Interviewer: The target is a chitin-binding type-3 domain-containing protein from Dielma fastidiosa, possibly just one domain of it: MNLVEQARQLRKQWQQLLQANDDTTIIDCEELVDYWDTGMEYAVNDIRKFEGQVYRCVQAHTSQDGWEPSQTPALWAVKHTKNKDKPKPFVQPQGAHDAYMKDEVVLYNDQVYISVMDNNAFSPEAYAQGWKLV

The starting binder is a nanobody: DVQLVESGGGSVQAGGSLRLSCAASGRISSFYAVAWFRQAPGKEREFVVAIILARDIISYADSVKGRFTISVDNAKDTVYLQMNSLKPEDTAVYYCAATNRNTLEEEKIDYWGLGTQVTVSS

Folding the sequences together gives this model.
């Protein structure tokens, strides 16, 4: 196996190891997550970061300009963290795959909130009782 | 102007089941979300379950998850709440709610039913 093939195998092994962790762990180590790029072939469960968020590929595709993860909830689900010390900004869920689960945290209007329910698709402003202020 | 009419409430022993219905006088599919709330005597009204209709996102309160199931029959413009494994703590007046806005804040909900009593005896 030449050096190019060896590097490809190691990157594939890294992606498998990354996918074996929970969302909070992956986000805590987001500096080790590759950036999304255009013209890339993505498989279901591939993990990429884009503009301060970590995403999971939910539909296999080849990326194009204009298909950034922040604009394509049909292709990418934003990952959520339970780490209240490192919250991510609230992102309005577009389906069950990116709704907040119980104990997941968000930064909203400079405050940290914890979801008190599963499949939470309302912001702290839209439904305050669905969240606990930290 | 839409009216919501709940039915199916009653008395049941702990462990029993009831199915609540909420009939809408207009097209239920035109709302952003529909929900069930409940209020026990001397307590504040509390969230039970909501469905965001176009997105099919269903959120249950922890206290009812796994025991209650919401469903919608668009042809009959009716929302159902199937309540299984009922507990005395589920005793309350149950209210159907519908809203055109992305909110479940009680004061921002567009339409409320008058409620139906559910009583669970030990």
């Amino acid at each position: 196996m030449n050096l190019v093939e060896q590097a490809r195998q190691l990157r594939k092994q890294w992606q498998q190891l990354l996918q074996a962790n929970d969302d909070t762990t992956i986000i805590d180590c987001e500096e080790l997550v590759d950036y999304w790029d255009t013209g890339m072939e993505y498989a279901v469960n591939d993990i990429r970061k884009f503009e301060g968020q970590v995403y999971r590929c939910v539909q296999a595709h080849t990326s194009q300009d204009g298909w950034e993860p922040s604009q394509t909830p049909a292709l990418w689900a934003v990952k959520h963290t339970k780490n209240k010390d490192k919250p991510k900004p609230f992102v309005q869920p577009q389906g069950a795959h990116d709704a907040y689960m119980k104990d997941e945290v968000v930064l909203y209007n400079d405050q940290v909130y914890i979801s008190v329910m599963d499949n939470n698709a309302f912001s702290p402003e839209a439904y305050a009782q669905g969240w606990k202020l930290v | 102007d839409v009216q919501l009419v709940e039915s199916g409430g009653g008395s049941v022993q702990a462990g029993g089941s009831l199915r609540l219905s909420c009939a809408a006088s207009g097209r239920i599919s035109s709302f952003y979300a529909v929900a069930w709330f409940r209020q026990a005597p001397g307590k504040e009204r509390e969230f039970v379950v909501a469905i965001i209709l176009a997105r099919d996102i269903i959120s249950y309160a922890d206290s009812v998850k796994g025991r209650f199931t919401i469903s919608v029959d668009n042809a009959k413009d009716t929302v159902y709440l199937q309540m299984n494994s009922l507990k005395p703590e589920d005793t309350a007046v149950y209210y159907c709610a519908a809203t055109n806005r992305n909110t479940l804040e009680e004061e921002k909900i567009d339409y409320w039913g008058l409620g139906t009593q559910v009583t669970v005896s030990s």

Where do they meet?

Designer: Mostly on target loops. Numbering each chain sequentially, the binder's CDR2 lies against target Q94, G95, N119, A121 and F122, while CDR3 reaches Q92, F122 and the stretch from A126 to A128. The framework adds packing and two salt bridges. All structures and binding outcomes here come from computer prediction rather than measurement.

Interviewer: What does E to P at binder position 105 do?

Designer: It is predicted to impair binding severely. In CDR3, E105 rests against target Y127 and hydrogen-bonds to the backbone of A128. The mutant has no reliable pose, but proline lacks a polar side chain and restricts the backbone, either of which could matter.

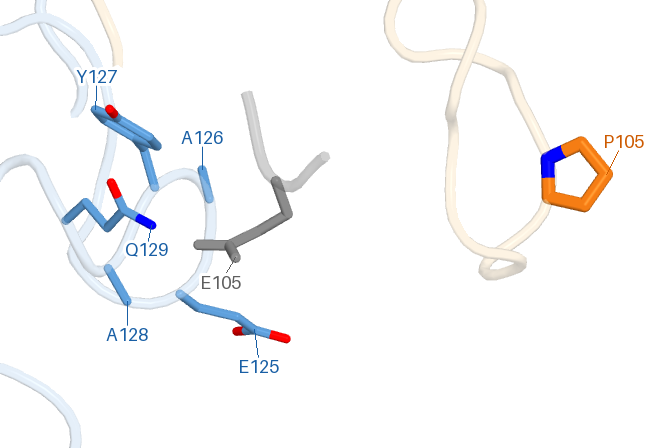
E to P at position 105, overlaid on the earlier pose near E125 to Q129, with the old side chain gray, the new one orange and target residues blue. Throughout, dashed lines are the polar contacts of just the one model drawn; the text follows the consensus of the predictions, so the two can differ.

Interviewer: And I to L at position 58, in CDR2?

Designer: The calculation disfavors it. I58 bonds to target N119 through its own backbone, which leucine could also do, so the contacts don't explain the uncertain docking. Moving the side chain's branch point may disturb the local backbone.

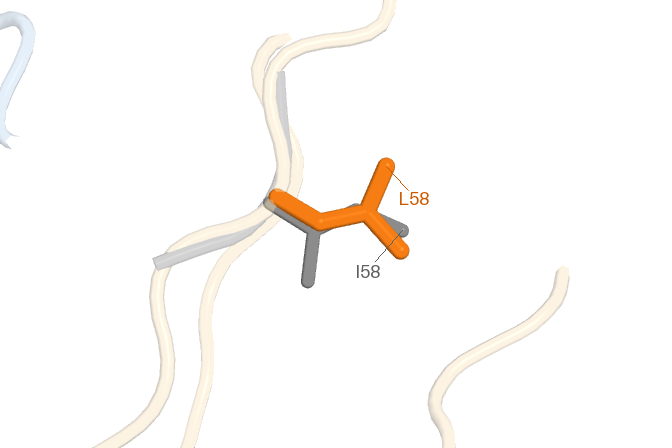
I to L at position 58, with no target residue near enough to draw.

Interviewer: Next door, what about I to T at position 57?

Designer: That is expected to reduce affinity sharply. I57 covers target G95 and A121, small residues that let a nonpolar side chain lie close. The mutant cannot be placed with confidence, perhaps because threonine brings a hydroxyl to that patch.

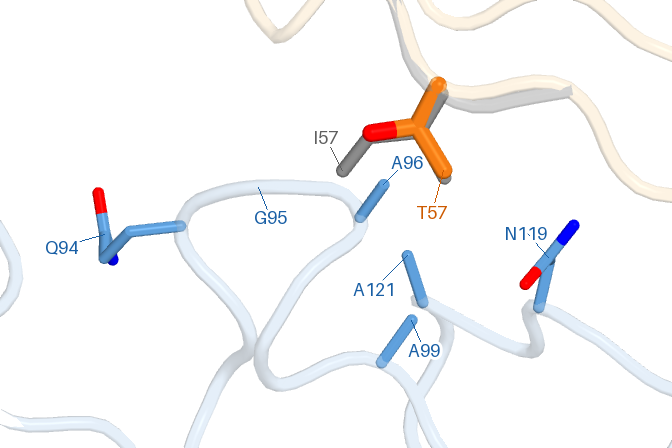
I to T at position 57, overlaid on the earlier pose near target G95, A96 and A121.

Interviewer: Suppose it is I to L at position 57?

Designer: This is predicted to diminish binding, though less than threonine. Leucine is just as greasy as isoleucine, yet no dependable pose emerges. I infer that shape also counts against G95 and A121.

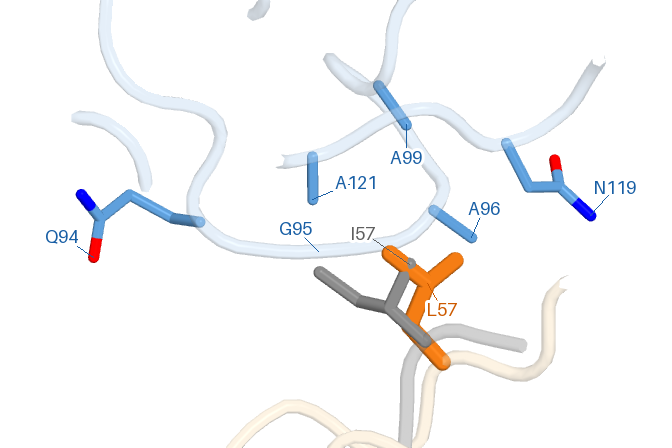
I to L at position 57, beside target G95, A96 and A121.

Interviewer: How does E to N at position 105 fare?

Designer: It is predicted to boost binding, and this mutant becomes the current lead. Asparagine gives up the packing on target Y127, but hydrogen-bonds to the backbone of E125 and A126 as well as A128. Its amide can both donate and accept, whereas glutamate's carboxylate only accepts, which probably suits this exposed backbone.

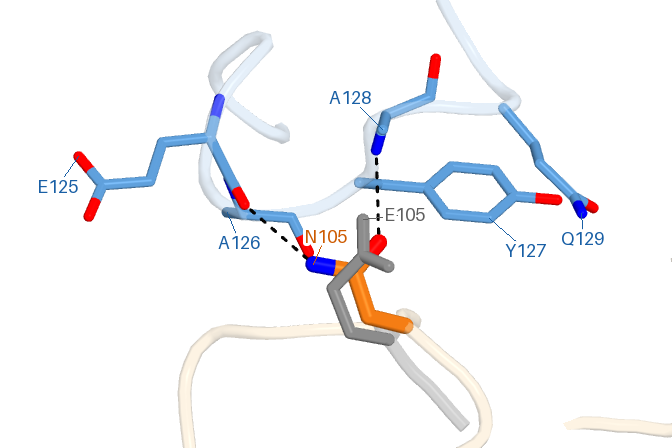
E to N at position 105, alongside target E125 to Q129.

Interviewer: On that background, what about T to L at position 103?

Designer: The calculation strongly disfavors it. T103, in CDR3, touches target A126 and hydrogen-bonds to its backbone. Leucine has no hydroxyl and takes more room, which may be why the complex becomes uncertain.

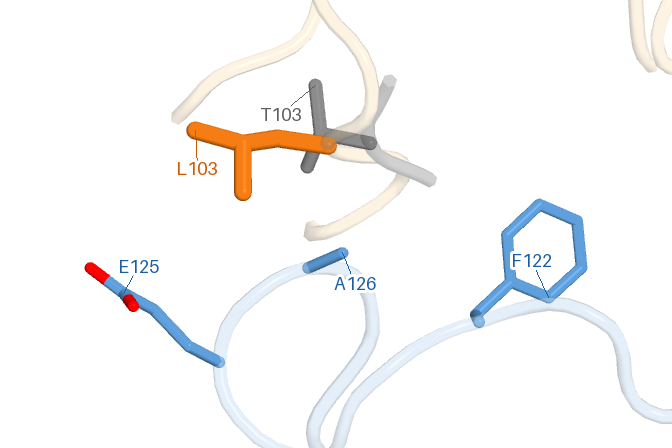
T to L at position 103, near target F122, E125 and A126.

Interviewer: And L to I at position 104?

Designer: A large reduction in affinity is expected. L104 nestles against the rings of target F122 and Y127, while its backbone bonds to that of A126. Isoleucine yields no trustworthy pose. Branching closer to the backbone might spoil both the packing and that bond.

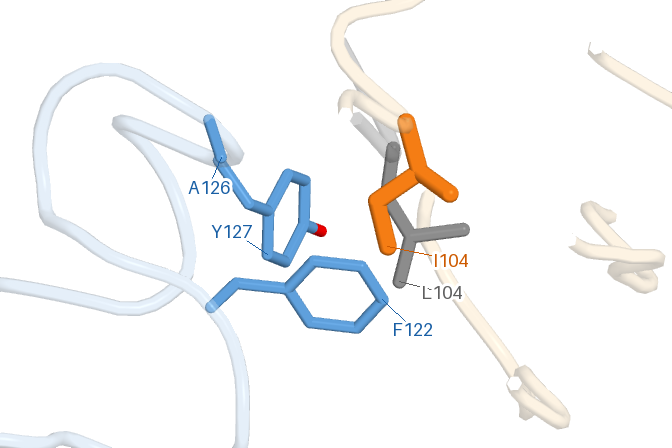
L to I at position 104, beside target F122, A126 and Y127.

Interviewer: What about something smaller, L to S at position 104?

Designer: It is predicted to impair binding greatly, again without a settled pose. Serine is short and polar, so it presumably cannot replace leucine's cover of the two rings.

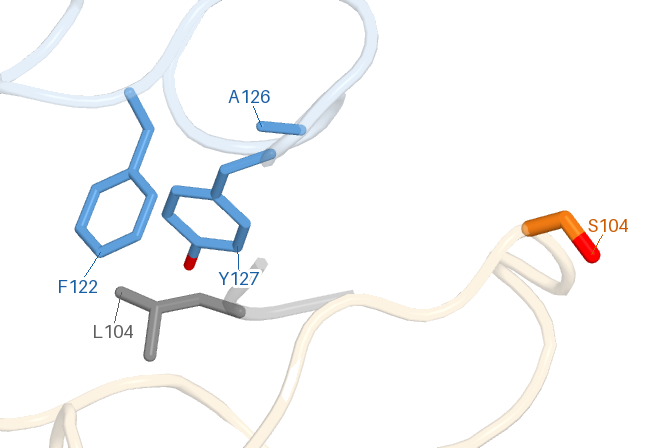
L to S at position 104, overlaid on the earlier pose near target F122, A126 and Y127.

Interviewer: What happens with N to H at position 105?

Designer: Binding is predicted to diminish steeply, and the docking is doubtful. Histidine can form hydrogen bonds, but its bulkier ring probably cannot match the amide's fit to the backbone of target E125, A126 and A128.

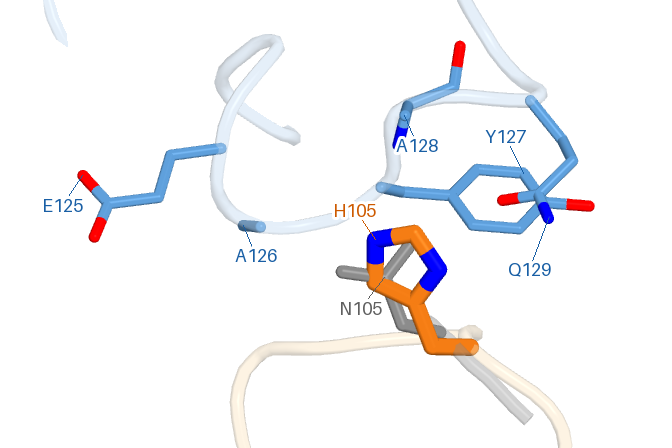
N to H at position 105, alongside target E125 to Q129.

Interviewer: And L to Y at position 104?

Designer: That mutation is heavily disfavored by the calculation. A ring might seem a natural partner for target F122 and Y127, but no convincing complex results. With isoleucine and serine, it suggests a spot that selects for leucine's size and shape.

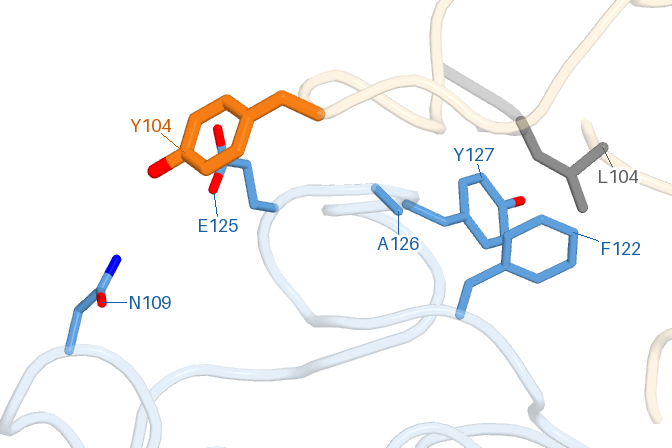
L to Y at position 104, overlaid on the earlier pose near target N109, F122, A126 and Y127.

Interviewer: Back in CDR2, what does I to T at position 52 do?

Designer: It is expected to enhance affinity, so it joins N105 in the current lead. I52 leans on target F122, whereas threonine only grazes A121 and F122. The contacts don't account for the gain, though a smaller residue may let its neighbours settle better.

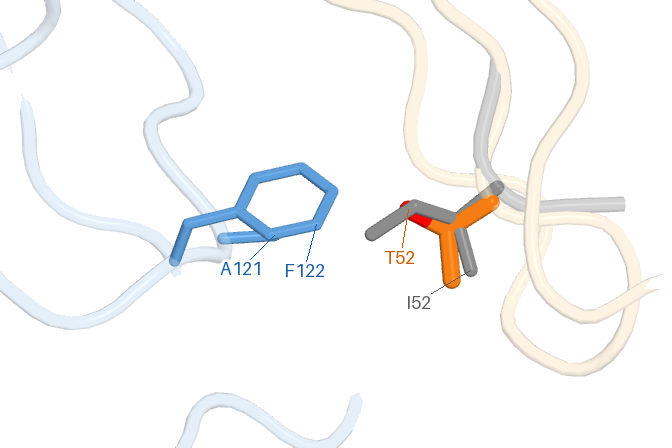
I to T at position 52, near target A121 and F122.

Interviewer: How about I to V at position 57?

Designer: Predicted binding is essentially unchanged, and isoleucine stays. Valine keeps the current lead's contacts with target G95, N119 and A121 and adds A96, while binder T103 loses its packing on A126. Considering the earlier threonine and leucine mutants, this position seems to want a nonpolar side chain branched at its first carbon.

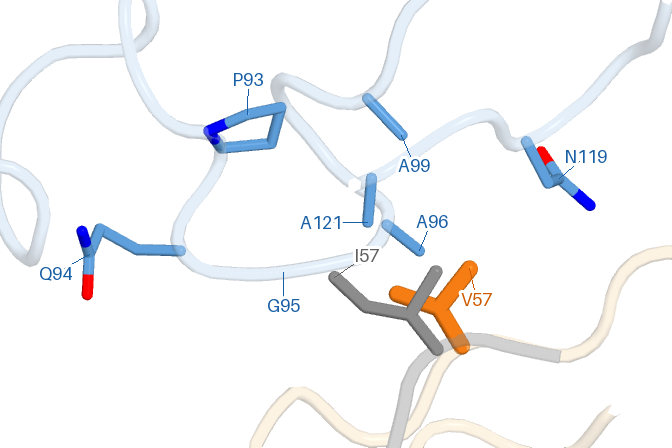
I to V at position 57, beside target G95, A96, N119 and A121.

Interviewer: And I to V at position 58?

Designer: The calculation is indifferent, so the current lead stands. The backbone bond to target N119 persists. Valine shares isoleucine's early branch, which leucine lacks, and that may help keep the backbone in position.

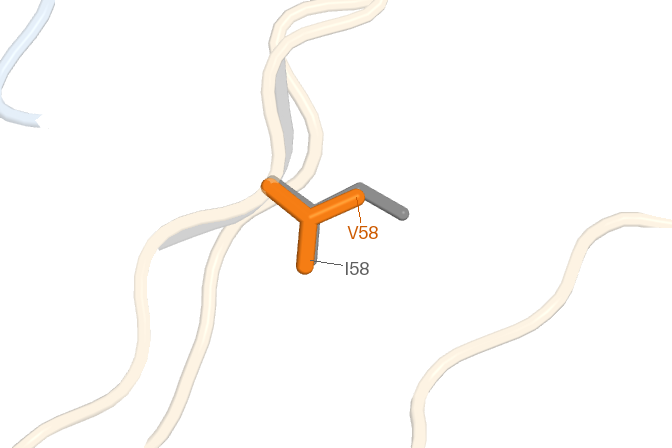
I to V at position 58, with no target residue in drawing range.

Interviewer: What about R to L at position 55?

Designer: It is predicted to improve binding, and the current lead now carries L55, T52 and N105. This CDR2 residue loses its hydrogen bond to target Q94 but still lies against it. Elsewhere, binder I57 gains contact with A96, and T103 stops packing on A126. Perhaps a compact nonpolar group is cheaper to bury than a flexible, charged one.

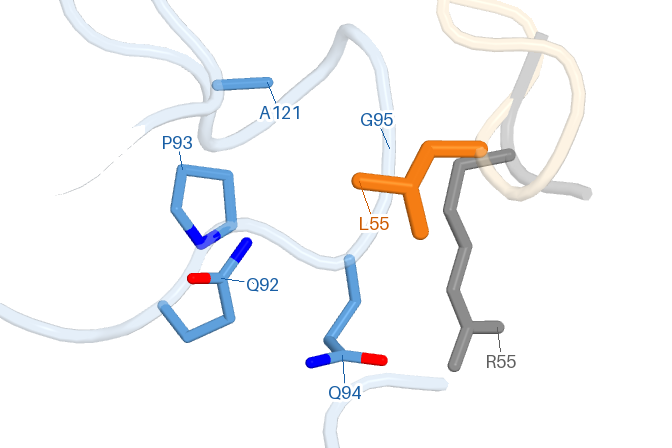
R to L at position 55, near target Q92, P93, Q94 and G95.

Interviewer: With L55 present, what does I to V at position 58 do?

Designer: It is expected to leave affinity about the same and is not adopted. The backbone bond to target N119 survives here too, so isoleucine's extra methyl group appears dispensable.

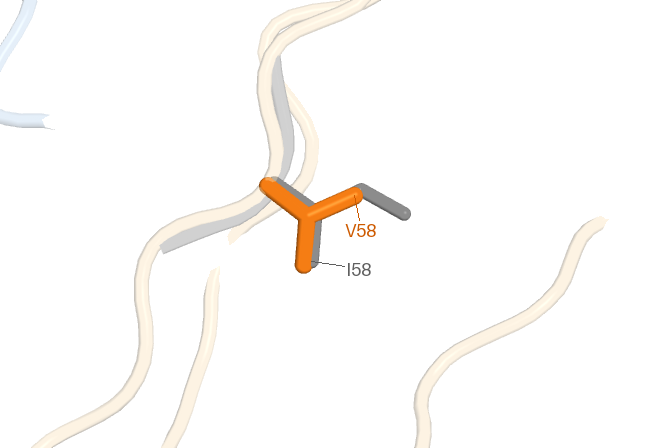
I to V at position 58, with no target residue close enough to show.

Interviewer: And Y to T at position 32, in CDR1?

Designer: It is predicted to impair binding drastically, leaving no credible pose. Y32 only brushes target Q92 and F122, too little to explain that. Its ring may support the binder's own loops.

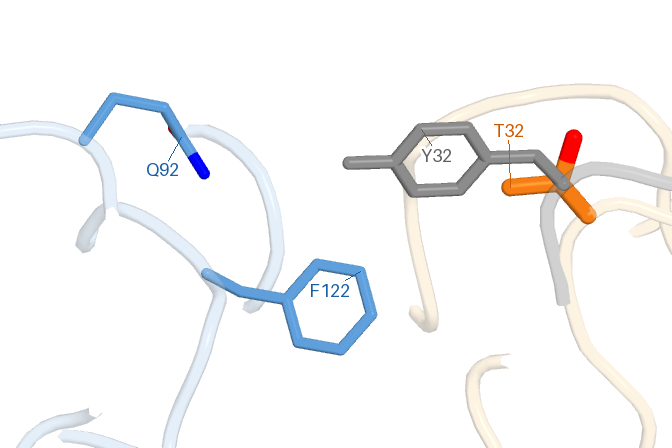
Y to T at position 32, near target Q92 and F122.

Interviewer: Which design comes out best overall?

Designer: The one combining I to T at position 52, R to L at position 55 and E to N at position 105: DVQLVESGGGSVQAGGSLRLSCAASGRISSFYAVAWFRQAPGKEREFVVAITLALDIISYADSVKGRFTISVDNAKDTVYLQMNSLKPEDTAVYYCAATNRNTLNEEKIDYWGLGTQVTVSS

The calculation favors it far above the start, with moderate confidence in its interface.

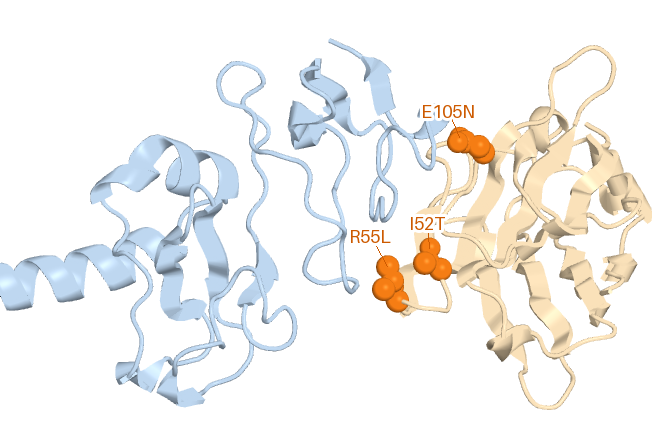
The whole final complex, with the target pale blue, the binder pale orange and side chains that differ from the start as orange spheres.

Interviewer: So what does this target want from a binder?

Designer: In CDR3, the predictions favor leucine at 104 against target F122 and Y127, flanked by small polar residues, T103 and N105, that bond to the target backbone between E125 and A128. In CDR2, they favor threonine at 52, leucine at 55 against Q94, and isoleucine or valine at both 57, over G95 and A96, and 58, whose backbone meets N119.

The modelled interface also pairs binder F47 with target M117, S59 with N119, N102 with Q92, D62 with K102 and K65 with D118, though no mutant tests these.

The predictions argue against proline or histidine at 105, isoleucine, serine or tyrosine at 104, leucine at 57, 58 or 103, and threonine at 57 or 32.